# Fitting a nanobody to the aromatic face of a DUF1905 domain

A site rich in tryptophan and phenylalanine poses an awkward chemical problem. The binder has to cover broad, greasy rings while accommodating the polar backbone and charged side chains between them. The target here was such a case, a DUF1905 domain-containing protein from Actinomycetota. All the structures and binding effects below came from computer prediction, with nothing measured at the bench.

Target sequence: MSAVYSFDSELWEWTSKTSWFFLDVPESDADDIEERFGRSAAGFGSVRVEVTIGSSTWQTSIFPSKEKETYVLPVKKAIRTAEQLVAGSVARVELTVIID

Starting nanobody: QVQLVESGGGLVQAGGSLRLACIASGRIDESYIMAWFRQAPGKEREFVAAINELLRLIYYGESVKGRFTISRDNAKNTVYLQMNRLKPEDTAVYFCAAVSLFDLVSLDPKDFDFWGQGTQVTVSS

Folding the sequences together gives this model.
């Protein structure tokens, strides 16, 4: 059984030794995900998902972030290039929780 | 190109301690999840602990929680496993493994891309 979440989120950049890019899951969706799937979460409290943005669909994980107080979705360069996303871009995210 | 090199295994009496190290090189950077797995004779590889520097995440397998500590030395690009209060059931070959945060699906061994050769830990009673 899977659950689908749709939301808009602004891509943000975090710079350390290089730049990393994330989307936040809205708190209401994150609370619902935690309540419904928290017991079956993968390591780190992460949740396995299939993500669609524009024409791109891929599987990855979302991770809890204390700083954002929600789940964050890392967005790799291949996706950012294909969907022309930069820091400040607002993406329409379709996120499906995957249960083994 | 050398990727992951483990060290620190050996023979120790039950109740003792041992510290494993895994030196990472090449393209393994802060975005990687670094993990320890172990494999006892006749058993499948078992998750032990994982750490990711970028998101500051640490996770332990239930059988080692409270006894083992994973840590990272950023200057040496080295991940450590401090193993305390060792039990005979901790006897195994310990493997260092890595996968990009962006590619993580699960903490199952099949989902890790890079592996060390392993180091033997033997706990006698």

Residues are numbered sequentially along each chain, without an antibody numbering scheme. Every mutation was in the nanobody, and each mutant was compared with its parent sequence, the best design up to that point.

## CDR1 and the hydrophobic CDR2 tip

D29I replaced a CDR1 aspartate that lay against the target's W20. It lowered the predicted affinity. I29 made no stable contact with the target, so the loss of that packing may have been the cost. A greasier side chain gains little unless it reaches the ring.

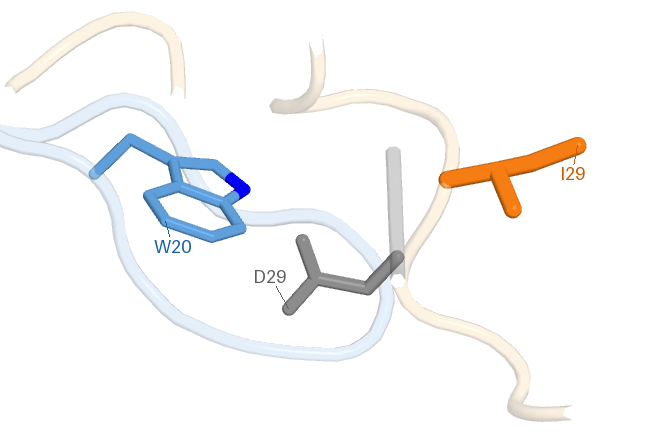
Close-up of D29I near target W20, with the old side chain gray, the new one orange and target residues blue. Throughout, dashed lines are the polar contacts of just the one model drawn; the text goes by what most predictions agree on, which may be fewer bonds.

I33D put a carboxylate where CDR1 had packed against the target's F44. In this mutant, predicted recognition of the target was poorer. No reliable bound arrangement emerged, but a plausible explanation is the cost of stripping water from a charge to set it against a phenyl ring.

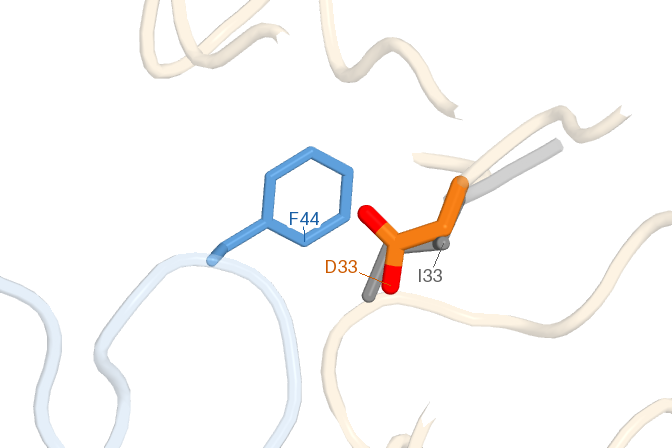
Close-up of I33D with target F44.

L54D, L55H and L104M came together. In CDR2, L54 had touched the target's W14, W20 and F22, and L55 its F22, F63 and V72. In CDR3, L104 had contacted target F63 and hydrogen-bonded through its backbone to S61. The mutant's computed affinity came out far behind the parent's. The model could not place it confidently. Polar groups in the aromatic patch were the likely problem, although L104M could have contributed.

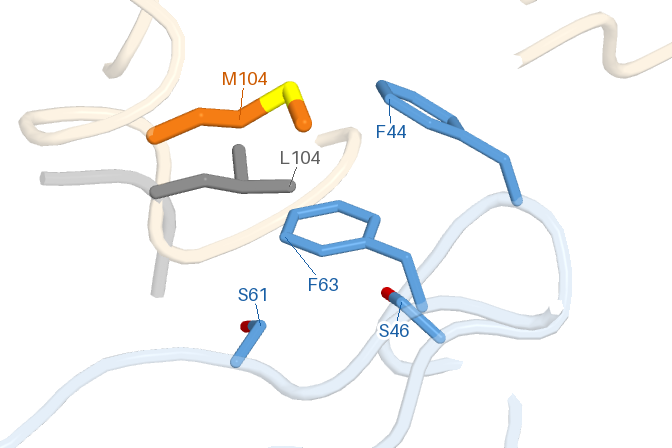
Close-up of L104M with target F44, S46, S61 and F63.

E30T and I33H altered two CDR1 contacts. E30 had hydrogen-bonded to the target's S16 and W20 and packed on the latter, while I33 had rested on its F44. With both mutations present, modelled binding appeared diminished. The pose was uncertain. Threonine may have been too short to replace glutamate, or histidine too polar for the phenyl ring.

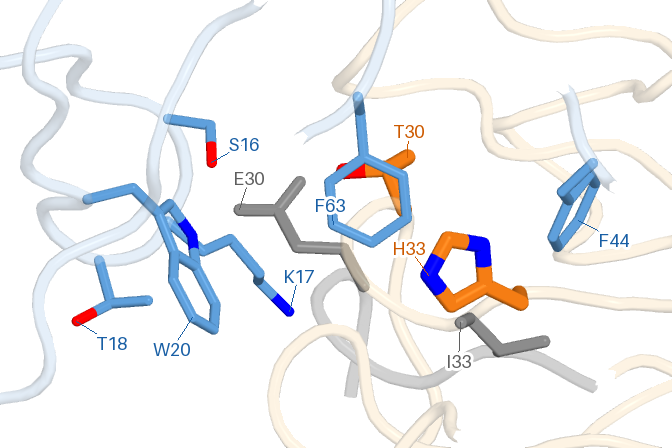
Close-up of E30T and I33H with target S16, K17, T18, W20, F44 and F63.

## CDR3 and the neighbouring loops

L55M, Y59F and F102Y were all conservative swaps. L55 had touched target F22, F63 and V72, and Y59 target G43 and F44. F102 had sat against the target's W20, P74, V75 and K76, with a backbone hydrogen bond to T60. Following these mutations, the target was predicted to be bound less well than by the parent.

F59 and Y102 kept the old contacts, and Y102 added a hydrogen bond to the backbone of target F21. However, M55 retained only F22, and the binder's E30 lost its bond to target W20 while picking up K17. Those losses may have outweighed the new bond.

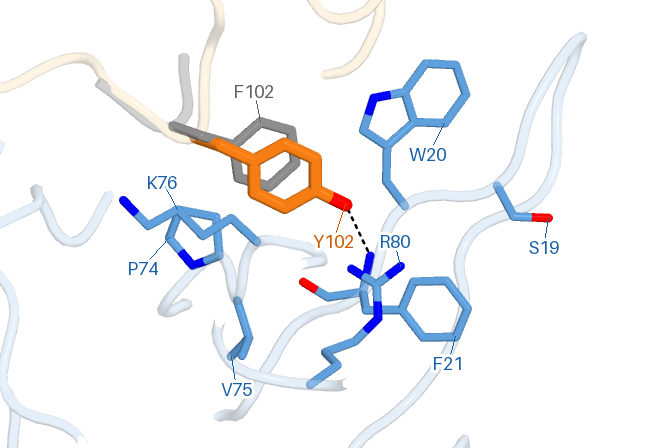
Close-up of F102Y with target W20, F21, P74, V75, K76 and R80.

Another mutant paired F102Y with I33T, changing the ring beside target W20 and P74 and the isoleucine on target F44. Put simply, the pair was predicted to make the nanobody stick less tightly. T33 still touched F44, and Y102 hydrogen-bonded to the target's R80 and F21 backbone. But the T60 bond disappeared, and the binder's D29 and E30 both came off target W20. Extra hydrogen bonds apparently did not make up for that.

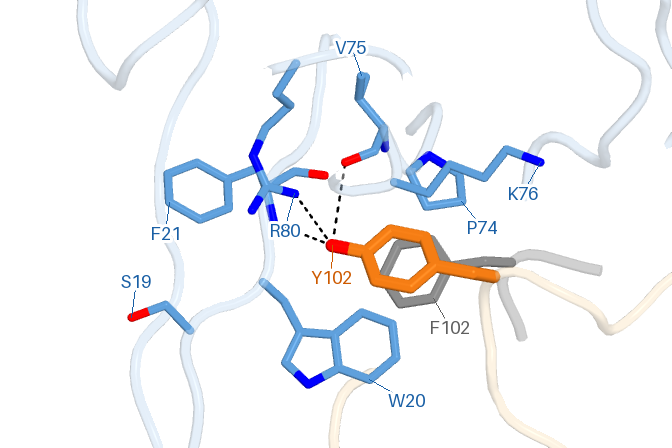
Close-up of F102Y with target S19, W20, F21, P74, K76 and R80.

L54E and L55T replaced the CDR2 leucines that had covered target W14, W20, F22, F63 and V72. This sharply lowered the predicted affinity. No dependable pose was found. As with L54D and L55H, a charge and a polar neighbour probably suited this oily surface badly.

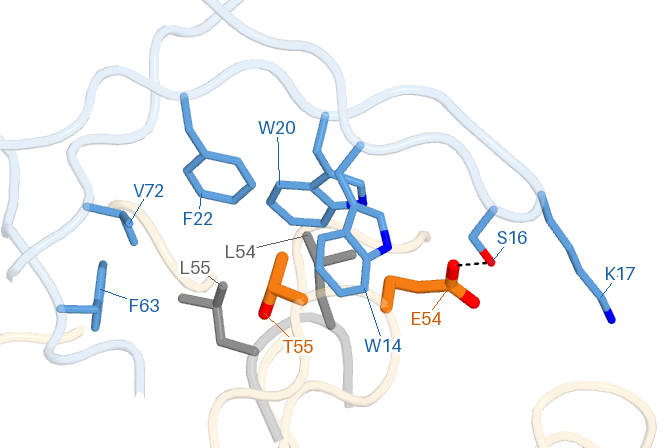
Close-up of L54E and L55T with target W14, W20, F22, F63 and V72.

L107G removed a CDR3 side chain that had leaned on the target's G43. Predicted recognition was far better, and this became the parent sequence. G107 itself only grazed target F44, but new packing appeared elsewhere: the binder's I33 on target F63, framework residue F47 on target F44, and L101 on target P74. The leucine may have propped the surfaces apart, or glycine may have let the loop bend into a closer fit.

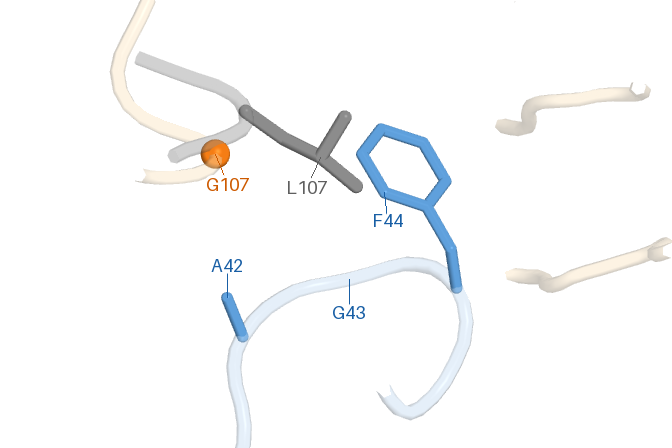
Close-up of L107G with target A42, G43 and F44.

## The target strand around S61

L54A, L104R and V105G were tried on that new parent. L54 had touched target W14, W20 and F22. L104 had packed on target F44 and F63, and V105 on target R48 and Q59, both also making backbone hydrogen bonds to S61. The computed affinity came out far behind the parent's.

A54 lost F22, and R104 lay against target R48, bringing like charges together. G105 bonded through its backbone to target S46, but the valine's packing and both residues' bonds to S61 were gone. A loosened hold on that strand was one possible cause.

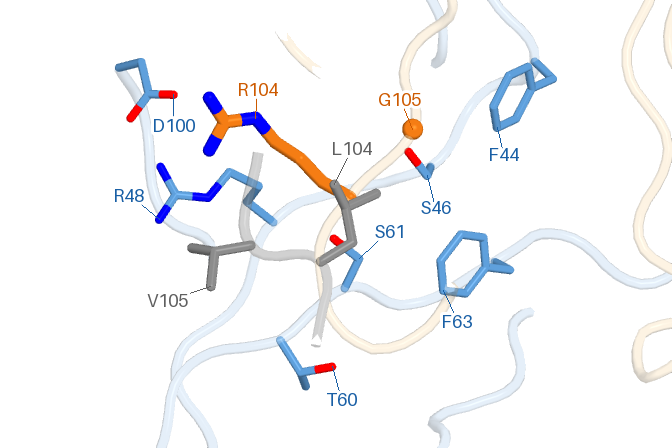
Close-up of L104R and V105G with target F44, S46, R48, S61 and F63.

L54A and L104R were also combined with L101M, leaving V105 alone. Besides the same two leucines, this replaced one that had touched target F22, F63 and P74. With these three mutations, modelled binding appeared enhanced, and all were carried forward.

M101 packed on target W20, F63 and P74, while A54 touched W20 and made a backbone hydrogen bond to W14. R104 was still near target R48, but now also hydrogen-bonded to Q59 and packed on I98. So L54A and L104R were tolerable in the right company. The contrast with the previous mutant could reflect keeping valine, gaining methionine, or both.

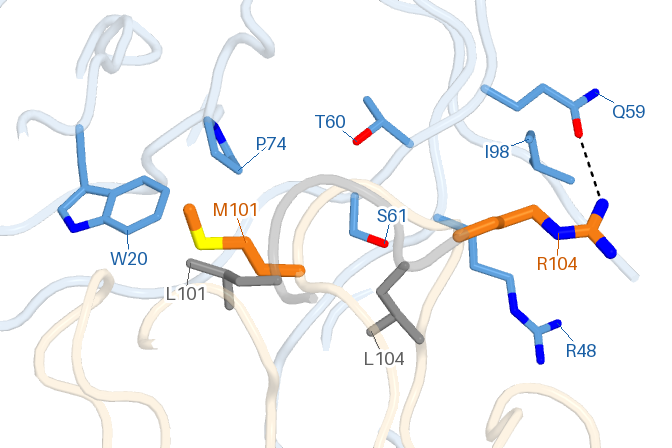
Close-up of L104R and L101M with target W20, R48, Q59, P74 and I98.

## Around the target's tryptophans

D29W put a large ring at a position that by then only brushed target W20. The target was expected to be bound about as well as by the parent, which was retained. W29 found no lasting contact. With the aspartate hardly engaged in this parent, there was probably little to lose.

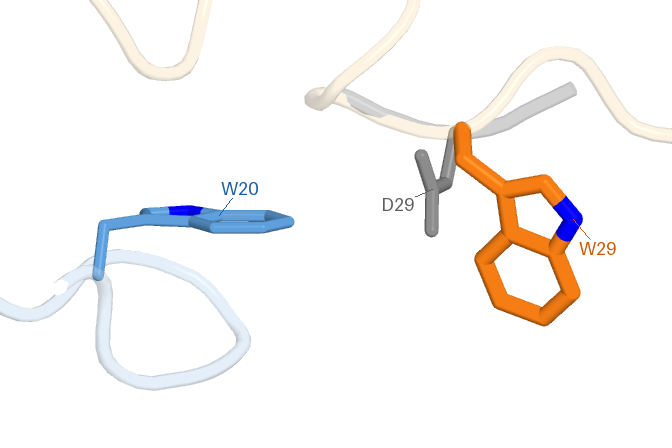
Close-up of D29W with target W20.

R56A shortened a CDR2 arginine that had lain against target W14 and formed a salt bridge with E67. Put simply, it loosened the predicted grip. A56 still touched E67 but could not pair with its charge, and the binder's A54 lost its backbone bond to W14. The binder's E30 and E53 picked up contacts with W14, apparently without compensating. Arginine likely suited this spot because it can serve both a ring and a carboxylate.

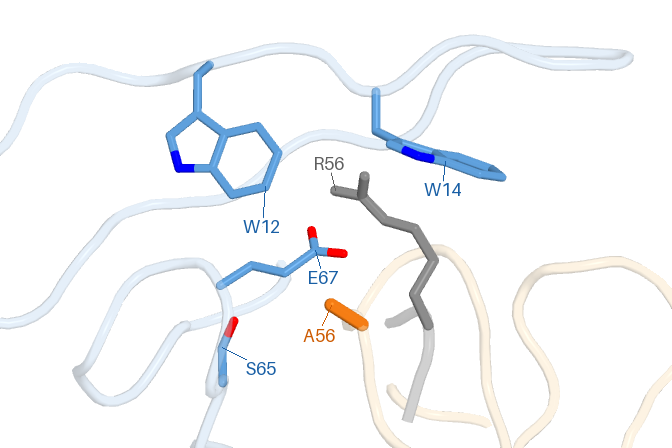
Close-up of R56A with target W12, W14, S65 and E67.

F102I and S106V changed two CDR3 residues. F102 had packed on target W20, P74 and K76, and S106 on target R48. The pair greatly reduced the predicted affinity. The model gave no trustworthy pose. A branched side chain may have filled the phenyl ring's space poorly, though the effect of S106V could not be separated out.

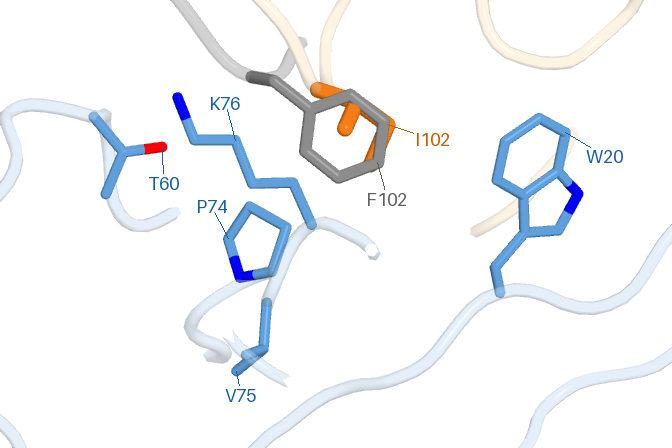
Close-up of F102I with target W20, T60, P74, V75 and K76.

A50G, F102L and G107L followed. A50 had packed on target F44, F102 had held the contacts just described, and G107 had skimmed target A42, G43, F44 and S46. Predicted recognition was far poorer. G50 scarcely reached F44, L102 kept only P74, and the binder's E30 left target W20. L107 touched G43 again and made a backbone bond with A42. Reversing L107G was a likely contributor, as was the thinner packing at the other two positions.

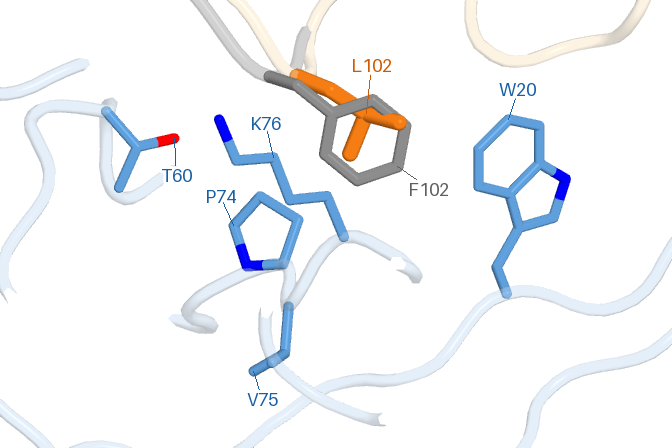
Close-up of F102L with target W20, T60, P74, V75 and K76.

## The CDR3 flanks and the CDR2 face

D108G removed a CDR3 aspartate that had no steady contact with the target. The computed affinity came out roughly even, and the parent stayed. G108 made only a glancing contact with target A42. Unlike its neighbour at 107, this position seemed to have little bearing on the fit.

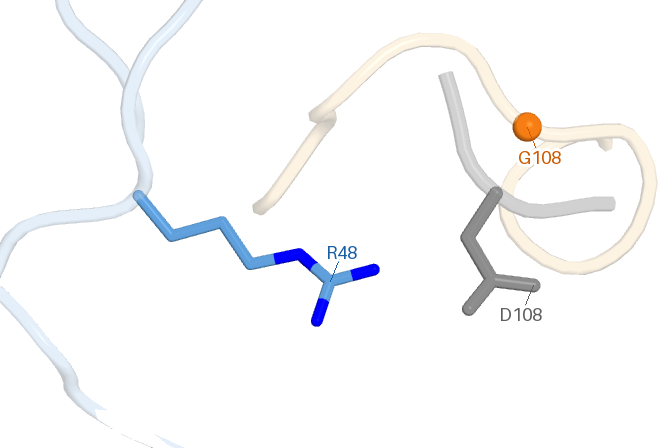
Close-up of D108G with target R48.

S31G, A54L and F102Y each changed a residue that had packed on target W20, and A54 had also bonded to target W14. In their presence, modelled binding appeared diminished. L54 regained target F22 and Y102 bonded to target F21 and R80, but G31 hardly touched W20 and the binder's E30 lost it altogether. Every mutant containing F102Y lost the hydrogen bond from E30 to W20. That suggested tyrosine disturbed this corner, although it was never tested alone.

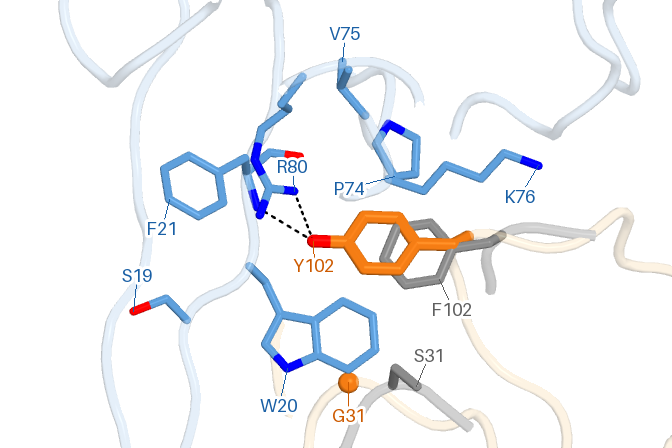
Close-up of F102Y and S31G with target W20, F21, P74, K76 and R80.

N52L and D103A replaced two polar residues. N52, in CDR2, had no persistent target contact, and D103, in CDR3, had only a backbone hydrogen bond to target S61. The target was predicted to be bound better than by the parent, so both mutations were kept.

L52 still made no steady contact, and A103 kept the backbone bond. Elsewhere, the binder's L55 gained target W12 but lost F63, and D29 returned to target W20. The direct contacts did not explain the gain. Less polar material near the interface, or a subtle change in loop shape, might have helped.

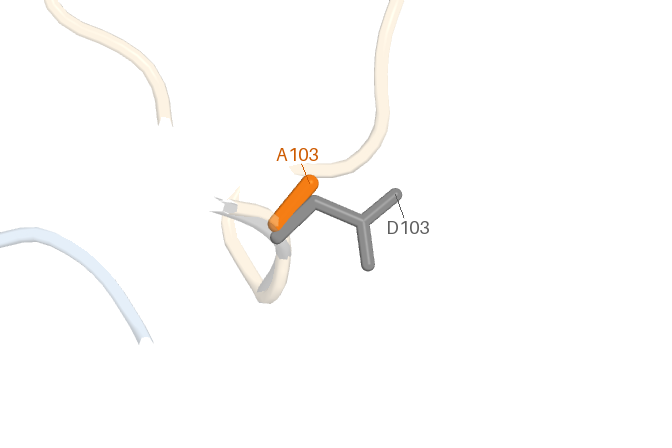
Close-up of D103A, with no target residue near enough to be drawn.

L55I, Y59F and S106K were made in that background. L55 had touched target W12, W14, F22 and V72. Y59 had packed on target F44 and P64 and bonded to the P64 backbone, while S106 had bonded to target R48. In short, the mutant was predicted to stick less tightly. I55 missed both tryptophans, F59 and K106 lost their predecessors' hydrogen bonds, and the binder's R104 lost its bond to target Q59. Any of these could have mattered, as could another positive charge beside R48.

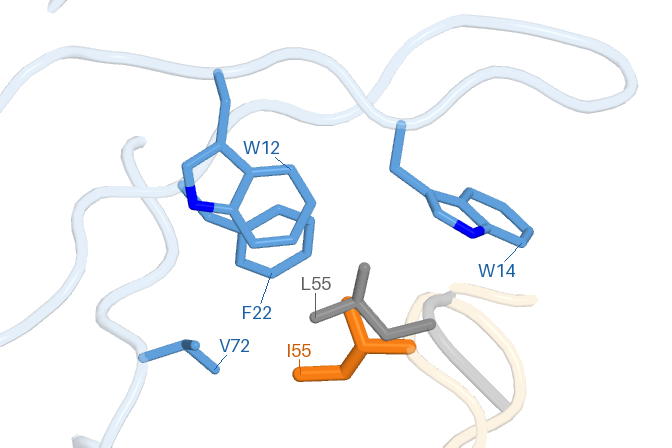
Close-up of L55I with target W12, W14, F22 and V72.

E30L, L55F and G107S replaced the glutamate bonded to target S16 and W20, the leucine on target W12, W14, F22 and V72, and the glycine skimming the target's F44 loop. They lowered the predicted affinity steeply. L30 barely reached W20. F55 gained target F63 and S65 but lost W12, and S107 hydrogen-bonded to target A42, while the binder's F47 lost target G43. Losing the glutamate's bonds and adding bulk at 55 and 107 may each have spoiled the fit, despite the new contacts.

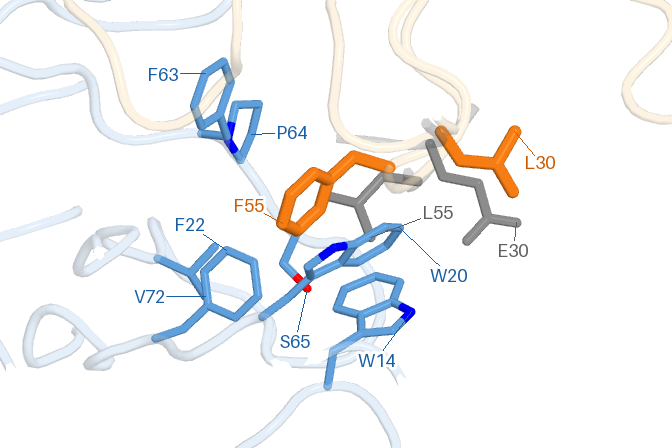
Close-up of L55F and E30L, with the old binder laid onto the new pose, showing target W14, W20, F22, F63, S65 and V72.

## What this surface asks of a binder

The best design carried N52L, L54A, L101M, D103A, L104R and L107G. Its predicted binding was far better than the starting nanobody's, and its interface was modelled with confidence.

Final nanobody: QVQLVESGGGLVQAGGSLRLACIASGRIDESYIMAWFRQAPGKEREFVAAILEALRLIYYGESVKGRFTISRDNAKNTVYLQMNRLKPEDTAVYFCAAVSMFARVSGDPKDFDFWGQGTQVTVSS

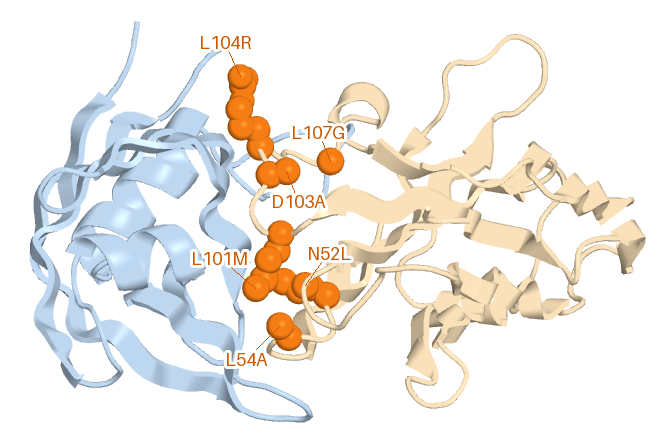
The whole final complex, with the target pale blue, the binder pale orange and side chains that differ from the start as orange spheres.

The predictions favored nonpolar cover for the target's rings. The binder's I33, F47, A50, Y59, V105 and F112 surrounded target F44, leucine at 55 spanned target W12, W14, F22 and V72, and M101 and F102 packed on target W20 and P74. Position 54 could be leucine or alanine. The clearest single lesson was glycine at 107, where giving up a side chain allowed more packing elsewhere.

The favored polar residues had specific partners: E30 with target S16 and W20, R56 with target W14 and E67, and S106 and D111 with target R48. The backbone at binder positions 102, 103 and 105 bonded to the target's T60 and S61. Positions 29 and 108 looked more forgiving, though isoleucine at 29 fared worse.

The predictions argued against aspartate at 33, alanine at 56 and leucine at 107. From combined mutations, and so less certainly, they also disfavored acidic residues at 54, glycine at 105, and replacing E30, L55 or F102. Added hydrogen bonds repeatedly failed to rescue mutants that had lost their hold on the target's W20.